# Fitting a minibinder to a hydrophobic site on a deazaflavin-dependent oxidoreductase

A surface rich in aliphatic and aromatic side chains poses a problem of shape: a binder has to cover it closely while accommodating the polar groups scattered through it. The site here belongs to a nitroreductase-family, deazaflavin-dependent oxidoreductase from Ilumatobacter sp., and the binder is a 93-residue helical minibinder. All structures and effects on binding come from modeling, and none has been checked by experiment.

Target sequence: MPLPRVVARFNRRYTNRFIEPIVRRSAGFASVHHVGRRSGSEFRTPVNVFDLDGDLIVALTYGASADWVQNVLAGGAHVVRRGATMEIVDVAVVGRETAWPALPWFVRGALRVLRVREFARLRTAPGTAATTGP

Starting binder: SEEERRRKFERLKRIFEELERELERIGAPRWFRRRLRRRARAFLRGLRIAGDLDPKYVIIIYGEFAEALRLARGDPEAKRRIRRLFREFEEAL

A model of the two together, with the target as the first chain:
Amino acid sequence: MPLPRVVARFNRRYTNRFIEPIVRRSAGFASVHHVGRRSGSEFRTPVNVFDLDGDLIVALTYGASADWVQNVLAGGAHVVRRGATMEIVDVAVVGRETAWPALPWFVRGALRVLRVREFARLRTAPGTAATTGP
Amino acid sequence: SEEERRRKFERLKRIFEELERELERIGAPRWFRRRLRRRARAFLRGLRIAGDLDPKYVIIIYGEFAEALRLARGDPEAKRRIRRLFREFEEAL
Repeated sequence: MPLPRVVARFNRRYTNRFIEPIVRRSAGFASVHHVGRRSGSEFRTPVNVFDLDGDLIVALTYGASADWVQNVLAGGAHVVRRGATMEIVDVAVVGRETAWPALPWFVRGALRVLRVREFARLRTAPGTAATTGP
Repeated sequence: SEEERRRKFERLKRIFEELERELERIGAPRWFRRRLRRRARAFLRGLRIAGDLDPKYVIIIYGEFAEALRLARGDPEAKRRIRRLFREFEEAL
């Protein structure tokens, strides 16, 4: 049974505060830097990333309608991975048949249990070596 | 129900405690055992406060089980016990 909308927002906030530092430092995760469509503010979203034919595959654990996904589709986003900045020059939502070969067995197992079926395929280009902030 | 959530939390806690004991028994590196403990505690804390599972953290825990299995690859009995714990973890989700 899905949680009520209000509880889901509250749960995500608390989970993110306690888990975010651990996720950010974990292998296989990167940070998507994106700009709010209305606010113009910058946001950083940790995502689980994998390599596929020079592109990046990101599991959409909250679905394609999540704010960060929508902000990336609107443009002006980049990925910071292993200290390197990569500009996002194209994005497409793909299914498991495209993404699955890029995933380790234990990731596939987790994503089955979580019922994650959608992925972002990001085409990237090299950006500046340093990000603007600390 | 509230009782079901409490049973789920306690079951997951026991699974992580047993996994840590198994890793100690097989001589897994101390840095890994400490990392597992921190990640298990954060997972359980998030579950208690939020009442739901963070998908990113489930993926992280799957990775910890995968590493535990790799560390146990020369010990068939340990591998069987860790596989059982992994199955129990999946069932508790």

Binder helix 3 lies between two helical patches on the target, one around I19, I22 and V23, the other running from W105 to L114. Binder helices 2 and 4 flank it. Mutations always refer to the binder, and each variant is built on the best design so far.

## Helix 3 across the two patches

The first variant, Y57->K with Y62->M, is predicted to underperform the starting design by a wide margin. Binder Y57 originally rests on target I19 and I22, and binder Y62 on target F106, G109 and A110. The variant has no reliable modeled placement, so its contacts cannot be read. Putting a charge beside one hydrophobic patch while removing a ring from the other is a plausible cause.

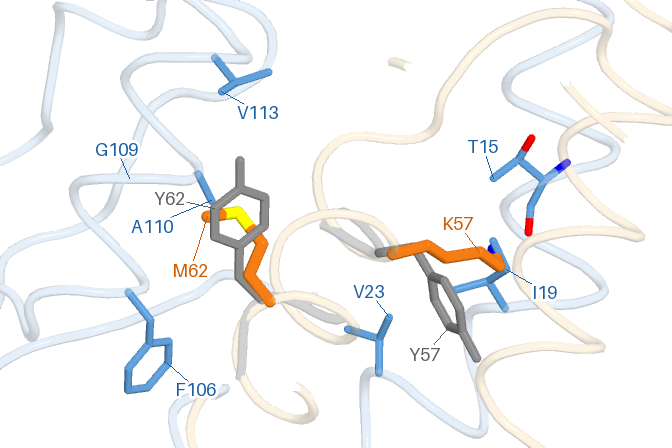
Y57->K and Y62->M, overlaid on the earlier design's pose near target I19, V23, F106 and A110, with old side chains gray, new ones orange and target residues blue. Dashes in these pictures mark polar contacts in a single prediction; the text goes by what most predictions agree on, which may be fewer bonds.

If R39->S and A66->V are tested together, the variant should come out behind the starting design. Serine gives up arginine's packing on target I22 and its hydrogen bond to S26. Valine still meets target W105 and F106, but binder F86 loses W105, perhaps because the branched side chain holds that ring away.

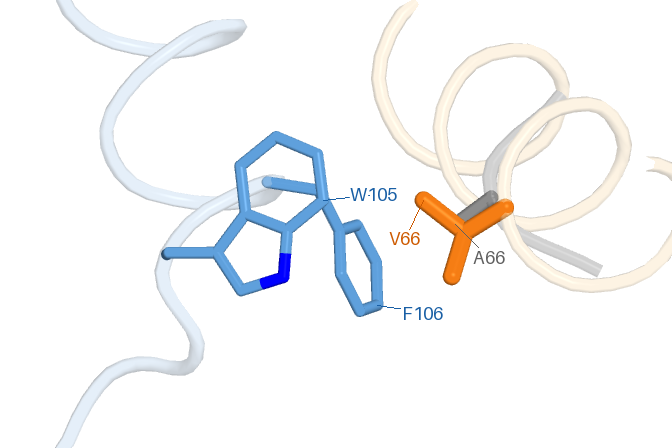
A66->V beside target W105 and F106.

With P55->Q and I59->Y in place, predicted binding is much weaker. Proline packs against target T61, Y62 and L114; glutamine hydrogen-bonds to T61 but leaves Y62. The tyrosine at 59 keeps target L111 and adds L114. The binder shifts, bringing its V58 onto target A110 and its L69 onto W105, so the new contacts may reflect a poorer overall fit.

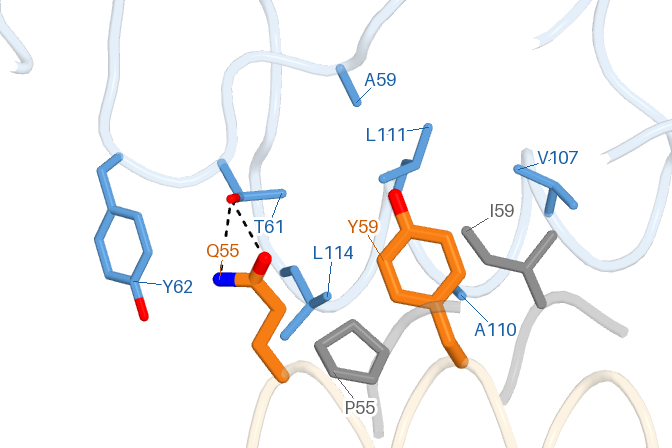
P55->Q and I59->Y among target T61, Y62, L111 and L114.

## Helix 2 and the approach to helix 3

On this prediction, R45->E with K56->N would make binding stronger. Glutamate abandons arginine's contact with target F18. Lysine 56 lies along target V23, F29 and P46, whereas asparagine keeps F29 and hydrogen-bonds to T61, and binder I59 now reaches target N48. A short neutral amide may suit this largely nonpolar spot better than a long cation, though neither mutation is tried alone. Both carry forward in the new best design so far.

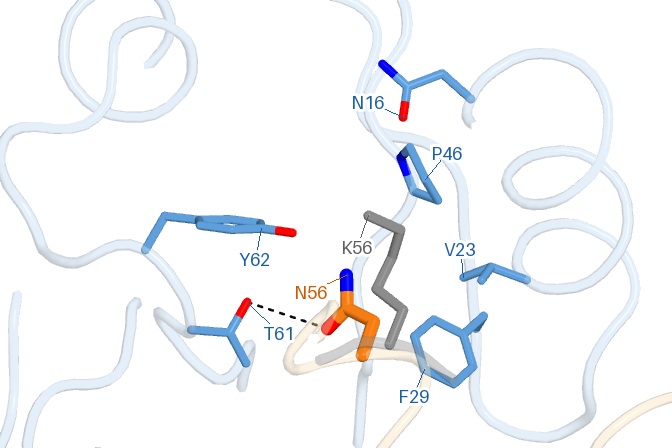
K56->N with target V23, F29, P46 and T61.

The pair D54->N and E90->D is expected to underperform that design. Binder D54 hydrogen-bonds to target Y62 at this stage, while asparagine only grazes T15, I19 and Y62. Position 90 goes from no persistent contact to a faint one with target V113. The lost hydrogen bond is the most visible cost.

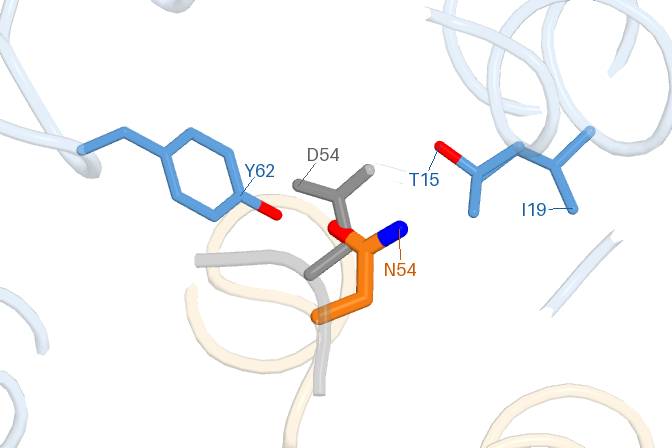
D54->N near target T15, I19 and Y62.

In a test, I49->L with A50->K should fall behind the best design so far. Leucine firms up a marginal contact with target Y14, but lysine loses alanine's light touch on T15. Farther away, binder N56 leaves target F29 and binder Y57 leaves I22, suggesting that a local gain comes at the expense of helix 3.

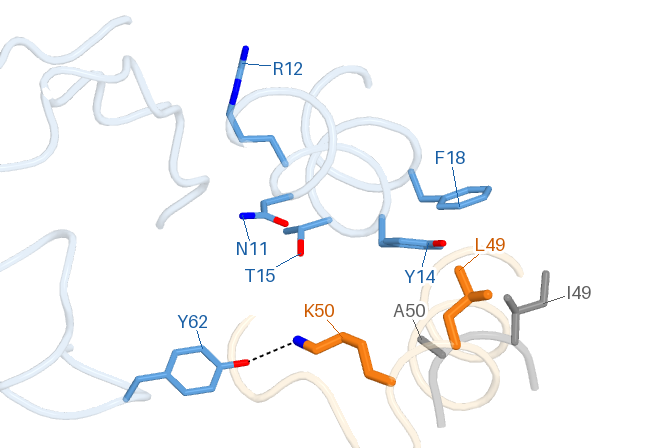
I49->L and A50->K near target N11, Y14 and T15.

## Side-chain size along helix 3 and its flank

With Y62->A and A66->T, modeled binding is far weaker, and no dependable complex emerges. Alanine cannot cover target F106, G109 and A110 as the ring does, and threonine would bring a branch and a hydroxyl against W105 and F106. Either could disrupt this patch.

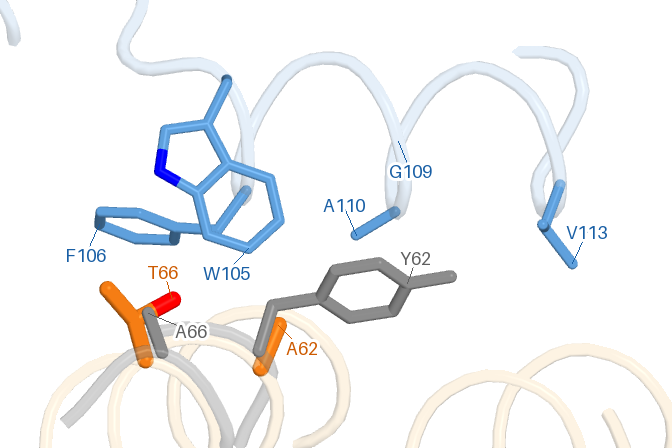
Y62->A and A66->T facing target W105, F106, G109 and A110.

The prediction for R39->E with N56->F is that binding would become much weaker. Glutamate packs on target I22, where arginine only brushes I22 and S26. Phenylalanine contacts target I19, F29 and P46, but the hydrogen bond to T61 disappears and the binder moves. The ring may be too bulky for the earlier arrangement, despite its hydrophobic surroundings.

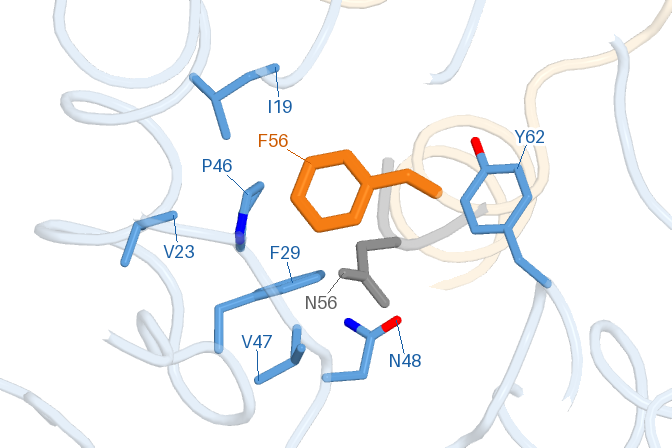
N56->F among target I19, V23, F29 and P46.

Combining N56->A and I60->V is predicted to underperform the best design so far badly. Alanine trades target F29 and the T61 hydrogen bond for contact with I19. Valine, just one carbon shorter than isoleucine, loses steady contact with target V23, S26 and F29. Shortening both side chains probably leaves the area around F29 underfilled.

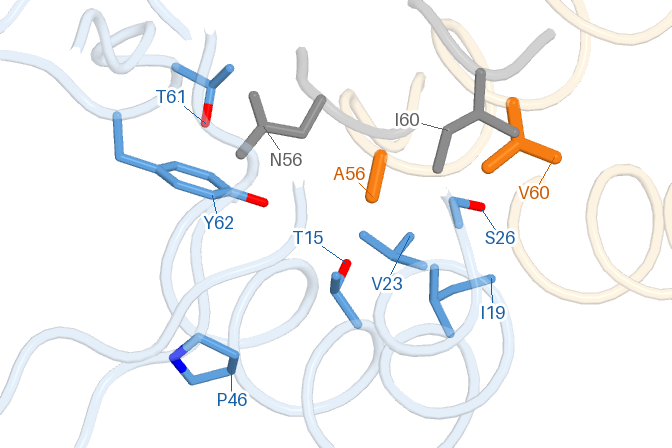
N56->A and I60->V near target I19, V23, S26 and T61.

If tested, P55->I with A66->Y should land far behind. The model cannot place this variant with confidence. Isoleucine replaces the compact, rigid proline that starts helix 3 against target T61, Y62 and L114, and tyrosine demands much more room than alanine beside W105 and F106. Crowding at either position is a possible explanation.

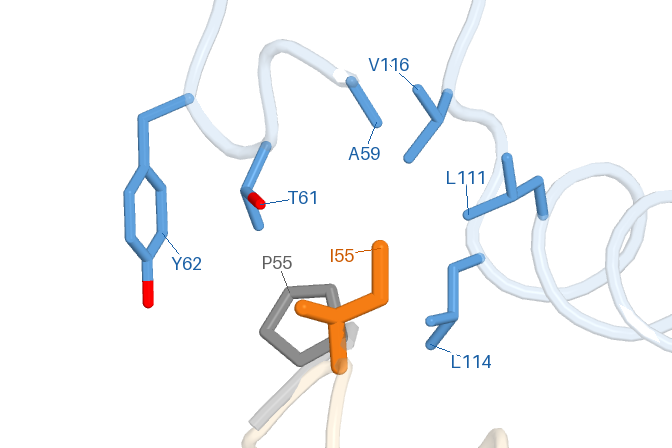
P55->I near target T61, Y62 and L114.

With R39->Q and Y57->R, binding is computed to be weaker. Glutamine loses the faint contacts with target I22 and S26. Arginine at 57 keeps target I19 but not I22. As with the earlier lysine, a charged tip seems a poor match for these isoleucines.

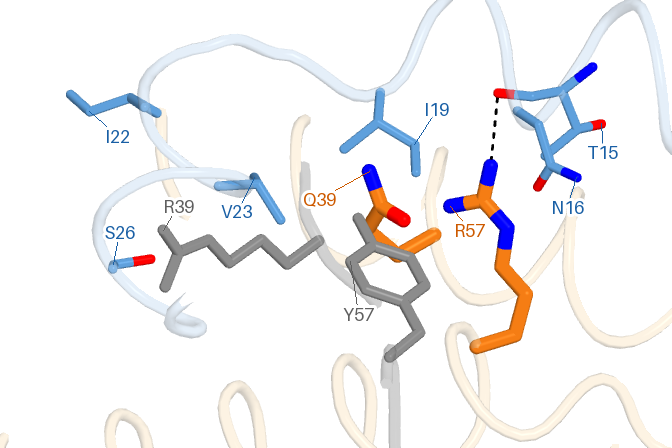
R39->Q and Y57->R near target I19, I22 and S26.

According to the model, A42->F with N56->A would weaken binding. Phenylalanine packs on target F18 and I22, where alanine only skims I22. However, A56 loses target F29 and T61 and merely grazes I19. Three further contacts go: binder D54 with target Y62, I59 with N48, and I60 with F29. The drop is smaller than when N56->A accompanies I60->V, which suggests that I60 matters, although F42 may also compensate here.

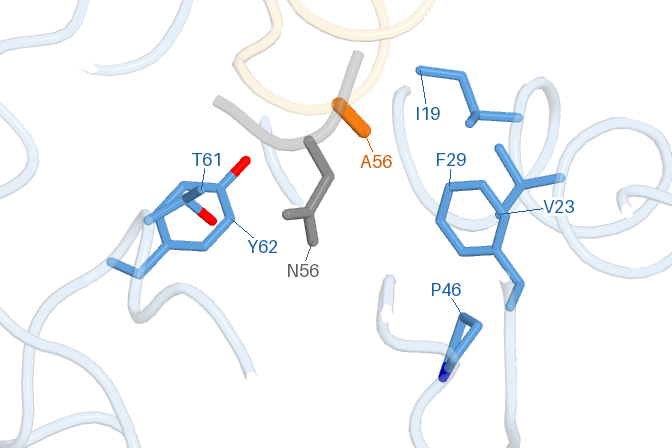
N56->A near target I19, F29 and T61.

The set I49->E and I60->F is expected to underperform the best design so far substantially. Glutamate packs on target Y14, which isoleucine only brushes, and binder A50 gains target F10. Phenylalanine at 60 retains target F29 but loses V23 and S26, while binder Y57 slips off I22. A flat ring apparently fits this space less well than isoleucine.

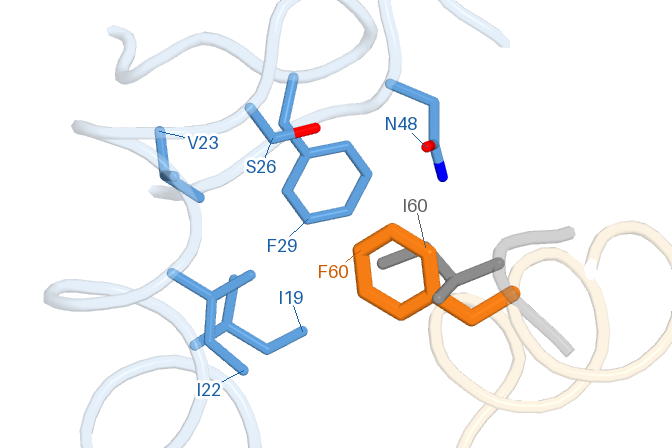
I60->F among target I22, V23, S26 and F29.

## The helix 3 face and the end of helix 2

Put to a test, Y57->M with Y62->F should come out ahead. Methionine preserves the packing on target I19 and I22. Phenylalanine keeps target F106, G109 and A110 and adds V113. Binder N56 gains target V23 and binder I59 gains F29, while the D54 hydrogen bond to target Y62 is lost, so that bond appears dispensable here. Removing two hydroxyls while keeping hydrophobic bulk plausibly lets the helix settle closer. The pair carries forward as the best design so far, with the credit shared.

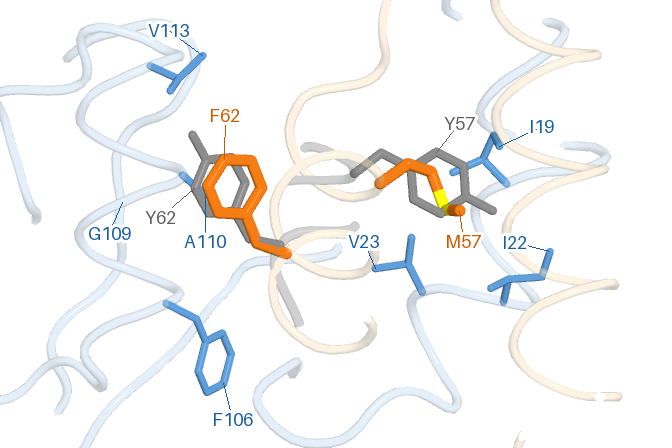
Y57->M and Y62->F with target I19, I22, F106, A110 and V113.

With I60->T and F62->L added, predicted binding is far weaker, and the binder has no convincing docked position. Threonine is shorter and more polar than the isoleucine lying on target V23, S26 and F29. Leucine is hydrophobic but lacks the flat face that covers target G109 and its neighbors. Both losses could contribute.

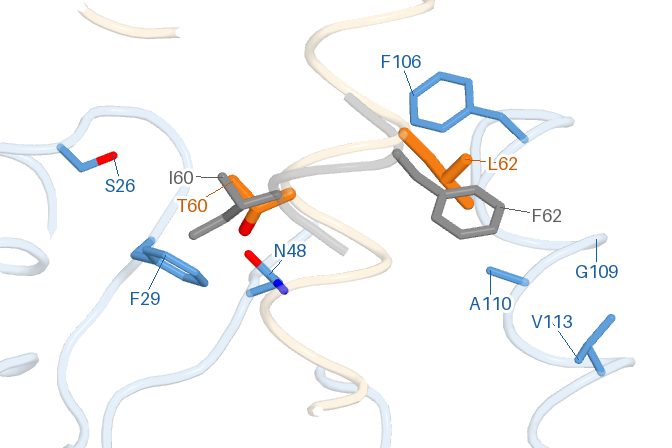
I60->T and F62->L near target S26, F29, F106 and G109.

On this prediction, G46->A with I49->V would make binding essentially no different. Alanine adds packing on target T15 and I19, where glycine has no steady contact. Valine exchanges target Y14 for T15 and makes a backbone hydrogen bond to N11. The contacts do not explain why these gains bring no benefit, and the pair is not kept.

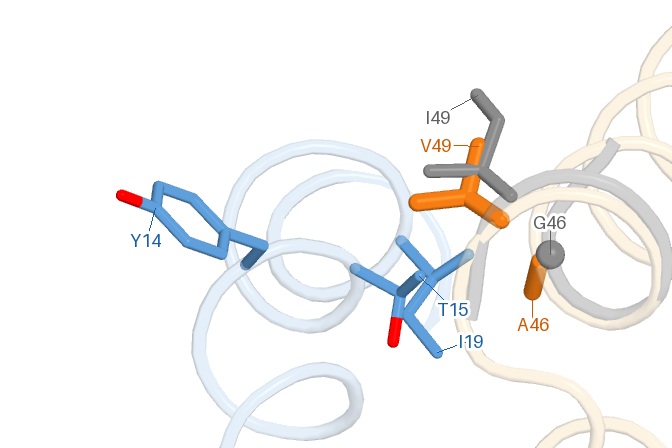
G46->A and I49->V near target Y14, T15 and I19.

## What the target asks of a binder

The best design overall carries R45->E, K56->N, Y57->M and Y62->F. It has a confidently modeled interface and is predicted to bind far better than the starting design.

Final binder: SEEERRRKFERLKRIFEELERELERIGAPRWFRRRLRRRARAFLEGLRIAGDLDPNMVIIIFGEFAEALRLARGDPEAKRRIRRLFREFEEAL

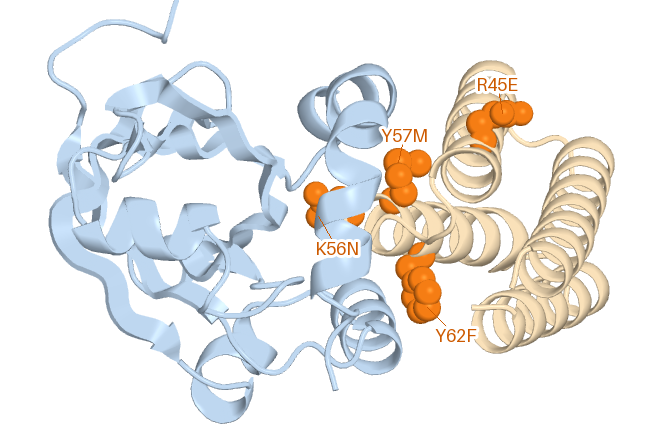
The whole final complex, with the target pale blue, the binder pale orange and side chains that differ from the start as orange spheres.

The predictions favor a closely fitted, mostly hydrophobic helix 3, although paired mutations make each single-position preference an inference. Binder position 62 appears to need an aromatic ring over target F106, G109, A110 and V113. Position 60 favors isoleucine against target V23, S26 and F29, and position 57 an uncharged hydrophobe such as methionine on I19 and I22. A compact amide suits 56, proline suits 55, and alanine suits 66 beside target W105 and F106. Binder V58 and I59 complete this face, supported at the edges by R39 on target S26, F86 on W105 and L93 on V113.

The modeled results argue against positive charge at 57, nonaromatic residues at 62, extra bulk at 55, 59 or 66, and either shrinking or greatly enlarging 56 and 60. Added contacts on helix 2 bring no net predicted gain in these variants, so the fit of helix 3 comes first.